# A minibinder on the helical face of a Clp protease adapter

The binder covers a mostly helical face of the bacterial ATP-dependent Clp protease adapter protein, where exposed aromatic and aliphatic side chains lie among polar ones. The structures and effects on binding described here are all computed, not measured.

Target sequence: MLYFDRNKNFDLLSKAIIDKELKDLFQTEKSKKYAVILHNDRFNSVEYVTKVIKDVFNYSMSKSIWLMLKAHFTGKSTLWIGSQKKAEEKKNKMISYGPDPGMVHRGAQPLQVTVEQCE

Starting binder: SPEEEERQAEEAARSMRFLIRLFRRAVELAGGDPEDEEVEEVMRPYYRAFVKRFLPASVDVEYAVDAIFRLFKSLSRQ

In silico complex, binder last:
């Protein structure tokens, strides 16, 4: 028989409501954002910092320069926003570049990078 | 807000791209010499305008302009 009884129609309605609720929950989790933040330091050269940003994030030279300038002159710069896993990967990659080789003898350390939740 | 920060970053990146193109053109007009005094003189007002628009008022404008000078000259070595 092709017809639903009334109970099957209520079951279908309940399933649709639950499915919408699950989709909303997935969208909420996907909307959680984490920022990769570069903090200013006085030893790594502006050229080195710019190149690390450009290499890790595949940004244009102009964007990489701006992000470096913001950290240099304002104290910090948000380099990237997205999932926590990817933000941690980008932070770790930046730190893995180590200190500016030309400045190590003057106290340069690896870039100061953090991952912080936006919301 | 994250939306405001992203919007500023996009505008700043577009403005920086314009500065890079203008610098390259100025170098061409100076016979390909990025160290030419006229390149710096021509570019300084543009660097100053960028600093005043995008960096906080507390920033030493001439110090930031000088940092951009050094950075753009280093870019020309590549």

The binder has three helices. Helix 1 runs past the target's Ser62, Lys63 and Trp66. Helix 2 and the following loop also meet Trp66, while that loop and helix 3 surround the target's Phe73. Each candidate is built on, and compared with, the working design, meaning the best so far. Mutations always refer to the binder.

## Around the target's Ser62 and Trp66

For the starting binder, p.Ala12His/p.Ala13Gln is predicted to hinder binding. Ala12 lies against the target's Trp66, while Ala13 touches Lys63 and makes a backbone hydrogen bond to Ser62. The candidate has no reliable pose, but two larger side chains could plausibly crowd this close approach.

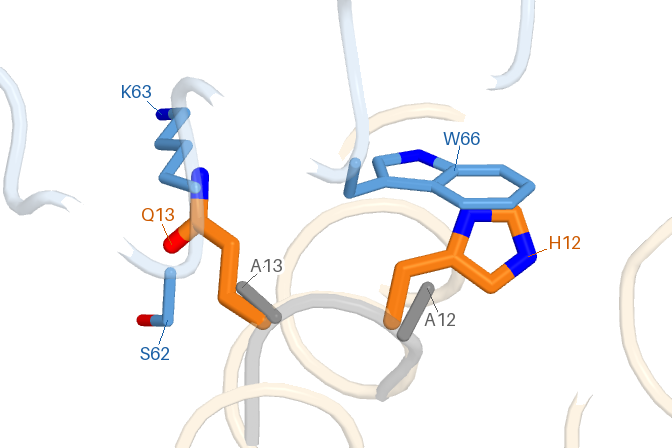
Binder p.Ala12His/p.Ala13Gln, overlaid on the earlier pose near Ser62, Lys63 and Trp66, with old side chains gray, new ones orange and target residues blue. Dashes in these pictures mark polar contacts in a single prediction; the discussion ignores those that don't recur across predictions.

One would expect p.Ala9Gly/p.Ala13Tyr to bind more weakly than the working design. Ala9 only grazes the target's Trp66, and the new interface is too uncertain to read. A tyrosine may be too bulky beside the target's Ser62, though glycine could also loosen the helix.

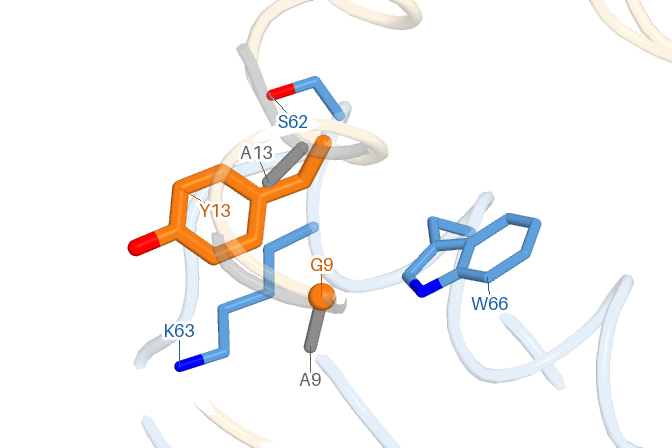
Binder p.Ala9Gly/p.Ala13Tyr near the target's Ser62, Lys63 and Trp66.

The p.Ala12Ile/p.Leu55Val candidate is predicted to perform on par with the working design, which stays in place. Leu55 bridges the target's Trp66 and Phe73. Both replacements are hydrophobic, which may make them tolerable, but without a dependable pose their fit is unknown.

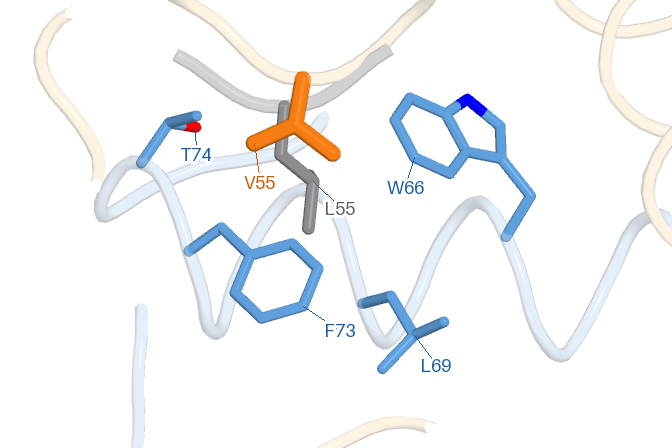
Binder p.Leu55Val with the target's Trp66, Leu69, Phe73 and Thr74.

What p.Phe50Ala/p.Leu55Lys does, in the prediction, is reduce binding. Both original residues rest on the target's Trp66. The candidate cannot be placed with confidence, but removing a ring and putting a charge between two aromatics would be expected to weaken hydrophobic packing.

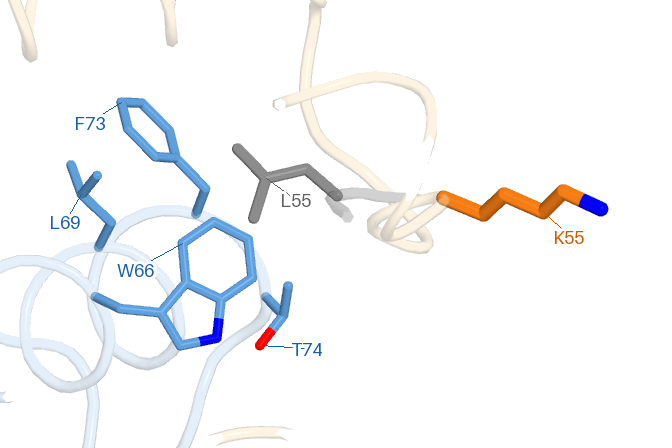
Binder p.Leu55Lys with the target's Trp66, Leu69, Phe73 and Thr74.

## The target's Phe73 and its surroundings

For this binder, p.Ala67Phe/p.Lys73Gln is predicted to help binding greatly, and it becomes the working design. Ala67 reaches only the target's Phe73, whereas Phe67 also meets Val46, Leu69 and His72, apparently filling a largely hydrophobic recess. Binder position 73 makes no steady contact as either residue, so the ring is the likelier cause, though it is not tested alone.

Elsewhere, the binder's Pro2 gains packing on the target's Cys118, and its Glu3 forms a salt bridge to Lys33. Its Leu71 and Ser74 lose contact with the target's Glu47.

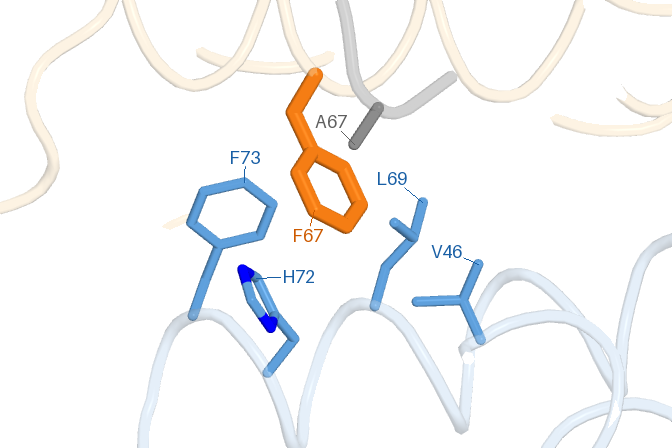
Binder p.Ala67Phe with the target's Val46, Leu69, His72 and Phe73.

One would expect p.Ala12Glu/p.Val59Ile to bind far more weakly than this new working design. Ala12 sits on the target's Trp66 and Val59 on its Phe73. No trustworthy pose emerges. A carboxylate pressed against the tryptophan seems a harsher change than one extra carbon at position 59, but either could contribute.

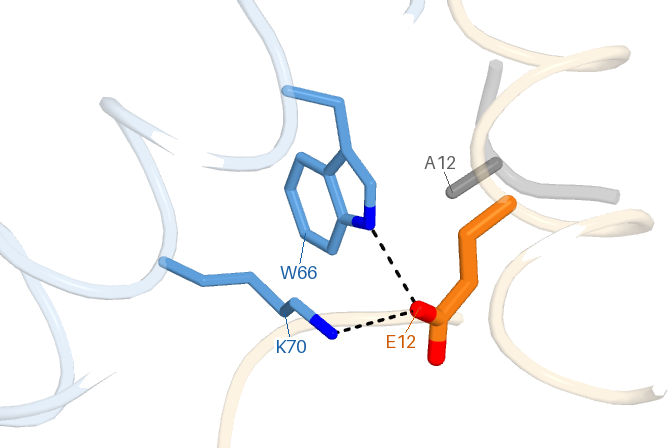
Binder p.Ala12Glu beside the target's Trp66 and Lys70.

The p.Glu5Ala/p.Tyr63Ile candidate is predicted to perform worse than the working design. Alanine gives up the hydrogen bond from Glu5 to the target's Thr78, and Ile63 only brushes Phe73, where the tyrosine packs well. A new contact between the binder's Leu71 and the target's Met68 apparently does not compensate.

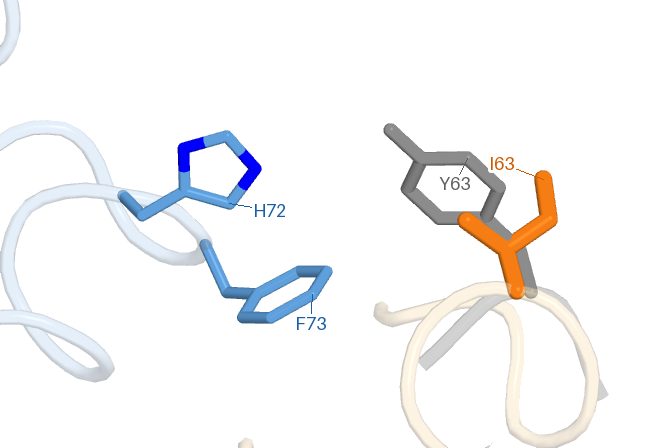
Binder p.Tyr63Ile beside the target's His72 and Phe73.

## Along helix 1 and the neighboring hydrophobic contacts

What p.Ala9Gly/p.Arg17Thr does is reduce predicted binding. Gly9 skims the target's Trp66 just as alanine does, and Thr17 forms a hydrogen bond to Ser62, which arginine scarcely reaches. The binder's Glu5 also gains a salt bridge to the target's Lys70. However, binder Pro2 leaves the target's Ile81 and Cys118, and the Glu3 salt bridge breaks. Those losses, or a more flexible helix, may outweigh the gains.

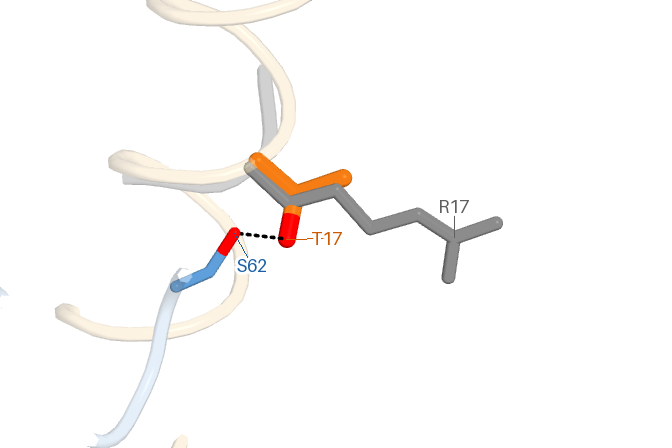
Binder p.Arg17Thr beside the target's Ser62.

For this binder, p.Ala9Pro/p.Phe54Met/p.Leu75Met is predicted to hinder binding severely. Met54 still packs on the target's Trp66, though without an aromatic ring, and Met75 sits more fully on Ile65 than leucine does. Pro9 lightly touches the target's Lys63, Trp66 and Leu67, but proline lacks the amide hydrogen a helix needs and may distort helix 1. Consistent with that, binder residues 2, 3 and 5 lose contacts, while Glu5 and Gln8 pick up the target's Lys70.

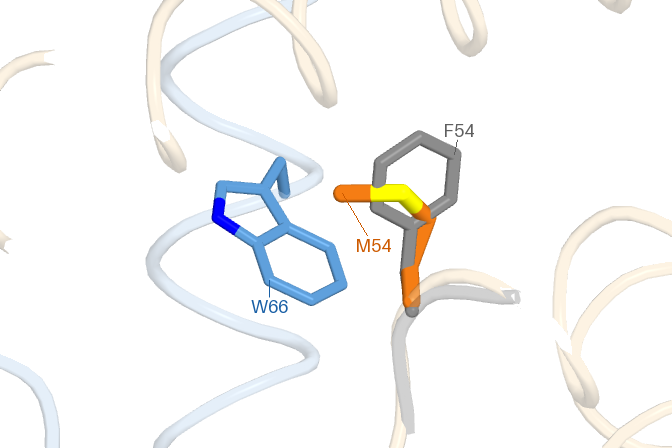
Binder p.Phe54Met against the target's Trp66.

One would expect p.Met16Gln/p.Phe50Met to bind much more weakly than the working design. Met16 packs on the target's Ser62 and Ile65, and Phe50 on its Trp66. The resulting pose is unreliable, but a polar amide at one site and a lost ring at the other probably erode the hydrophobic center.

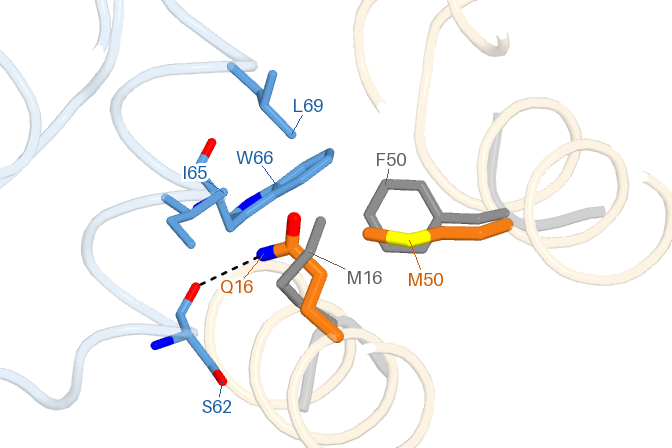
Binder p.Met16Gln/p.Phe50Met with the target's Ser62, Ile65, Trp66 and Leu69.

The p.Met16Glu/p.Ala64Met/p.Phe67Leu candidate is predicted to perform far worse than the working design. It brings a charge toward the target's Ile65, enlarges an alanine lying against Phe73, and shrinks the side chain in the recess. With three changes and no credible pose, none can be singled out.

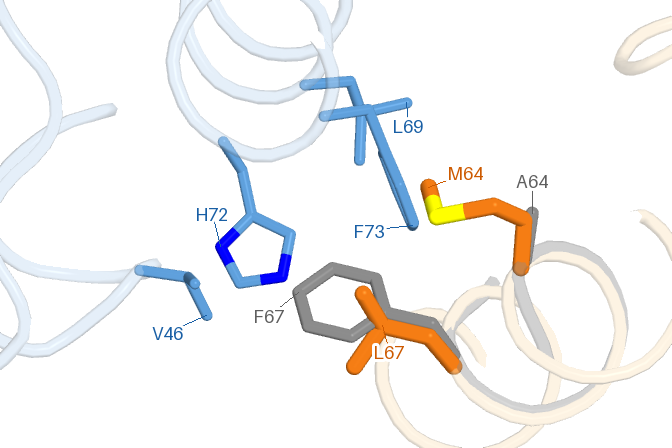
Binder p.Ala64Met/p.Phe67Leu, overlaid on the earlier pose near the target's Val46, Leu69, His72 and Phe73.

What p.Arg17Ala/p.Phe67Val does is leave predicted binding about as it was, so the working design stands. Ala17, like arginine, hardly meets the target's Ser62. Val67 keeps the target's Val46 and Phe73 but loses Leu69 and His72, and the contacts of binder Pro2 and Glu3 go too. Meanwhile, the binder's Leu71 and Ser74 return to the target's Glu47, with Leu71 also reaching Ile65. This repacking, or the alanine, may offset the losses, so a ring at position 67 does not look indispensable.

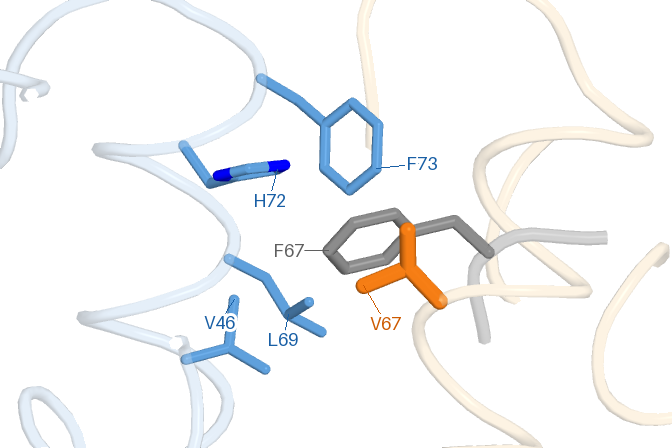
Binder p.Phe67Val with the target's Val46, Leu69, His72 and Phe73.

For this binder, p.Pro2Asp/p.Met16Lys is predicted to hinder binding badly. Charges replace both the proline that rests on the target's Ile81 and Cys118 and the methionine on its Ser62 and Ile65. The pose is uncertain, but all three polar replacements of Met16 now belong to much poorer candidates. That suggests a hydrophobic requirement, although each comes with other mutations.

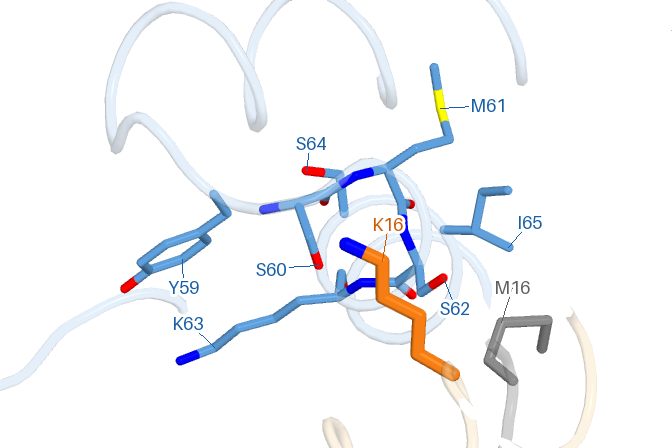
Binder p.Met16Lys, overlaid on the earlier pose beside the target's Tyr59 through Ile65.

One would expect p.Glu5Phe/p.Phe50Trp to bind far more weakly than the working design. Phe5 trades the hydrogen bond to the target's Thr78 for packing on Thr78, Trp80 and Ile81, while Trp50 keeps Trp66 and adds Leu69. Yet the binder's Leu55 comes off Trp66, Pro2 leaves Cys118, and Glu3 loses its salt bridge. The larger rings may displace neighbors that already fit well.

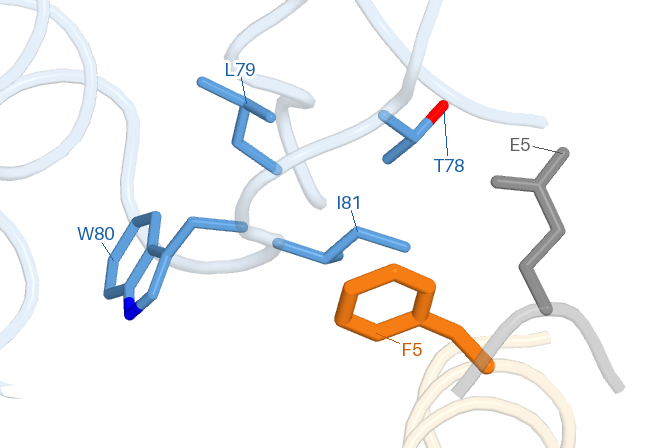
Binder p.Glu5Phe with the target's Thr78, Leu79, Trp80 and Ile81.

## Beside the target's Met61 and Ser62

The p.Arg17Ala/p.Leu75Phe candidate is predicted to perform better and becomes the working design. Position 17 still makes only glancing contact with the target's Ser62. Leu75 by now just grazes the target's Ile65, whereas Phe75 spreads across Glu47, Thr50, Met61 and Ile65, and the binder's Leu71 gains the target's Met68. The broad ring probably covers surface that leucine cannot, though the alanine may share the credit.

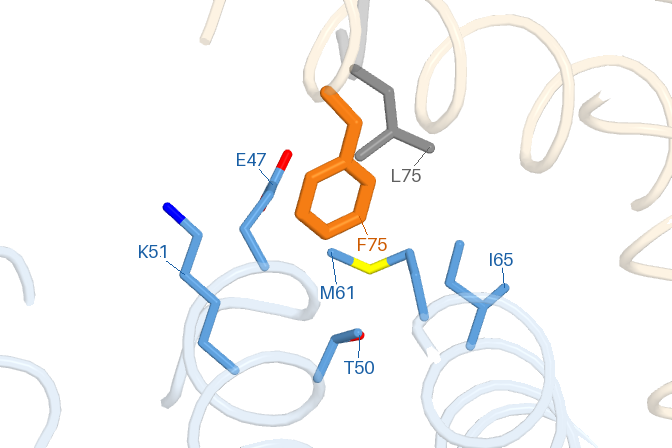
Binder p.Leu75Phe with the target's Glu47, Thr50, Lys51, Met61 and Ile65.

What p.Ala13Gly/p.Leu29Ala/p.Glu38Asp does is boost predicted binding, and all three mutations are kept. Gly13 retains the backbone hydrogen bond to the target's Ser62 but gives up packing on Lys63. Positions 29 and 38 have no steady target contact before or after. The binder's Glu6 now meets the target's Ile81, and its Gln8 hydrogen-bonds to Lys70. Glycine may let helix 1 settle closer, which would fit the poorer glutamine and tyrosine candidates, but the contacts do not establish the cause.

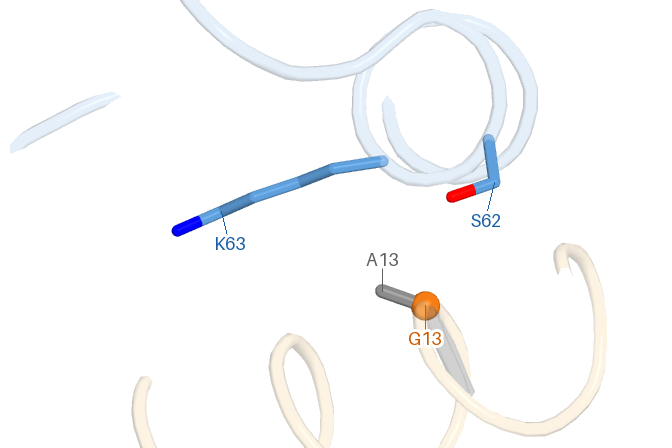
Binder p.Ala13Gly beside the target's Ser62 and Lys63.

## The interface as a whole

The best design carries p.Ala13Gly/p.Arg17Ala/p.Leu29Ala/p.Glu38Asp/p.Ala67Phe/p.Lys73Gln/p.Leu75Phe. It is predicted to bind far better than the starting binder, with a confidently modelled interface.

Final binder: SPEEEERQAEEAGRSMAFLIRLFRRAVEAAGGDPEDEDVEEVMRPYYRAFVKRFLPASVDVEYAVDFIFRLFQSFSRQ

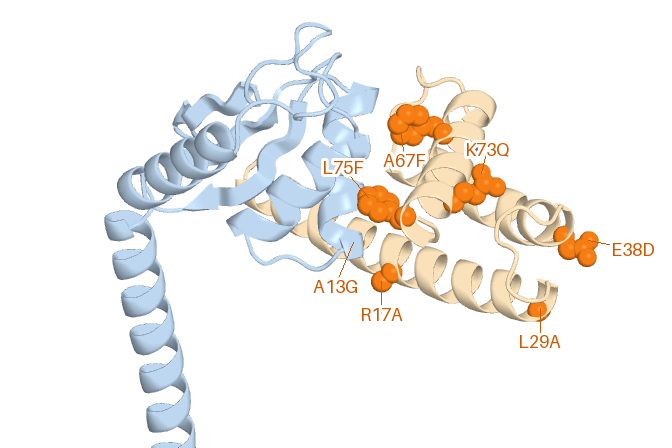
The final complex, with the target pale blue, the binder pale orange and side chains that differ from the start as orange spheres.

The predictions favor hydrophobic cover over the target's two exposed rings. Binder Ala12, Phe50, Phe54 and Leu55 enclose Trp66, while Leu55, Val59, Tyr63, Ala64 and Phe67 surround Phe73. Phenylalanine suits position 67, reaching the target's Val46, Leu69 and His72, although valine is tolerated alongside Ala17. It also suits position 75, over the target's Thr50, Met61 and Ile65.

On helix 1, they favor methionine at 16 and a very small residue at 13, whose backbone bonds to the target's Ser62. Polar partners belong at the rim, where binder Glu5, Gln8, Glu10 and Ser74 pair with the target's Thr78, Lys70, Lys63 and Glu47, respectively.

Since every candidate combines mutations, the cautions are inferences: avoid charges at binder positions 12, 16 and 55, bulk at 13, proline at 9, and replacing the aromatics at 50, 54 and 63. Added contacts seem to help only when the surrounding fit survives.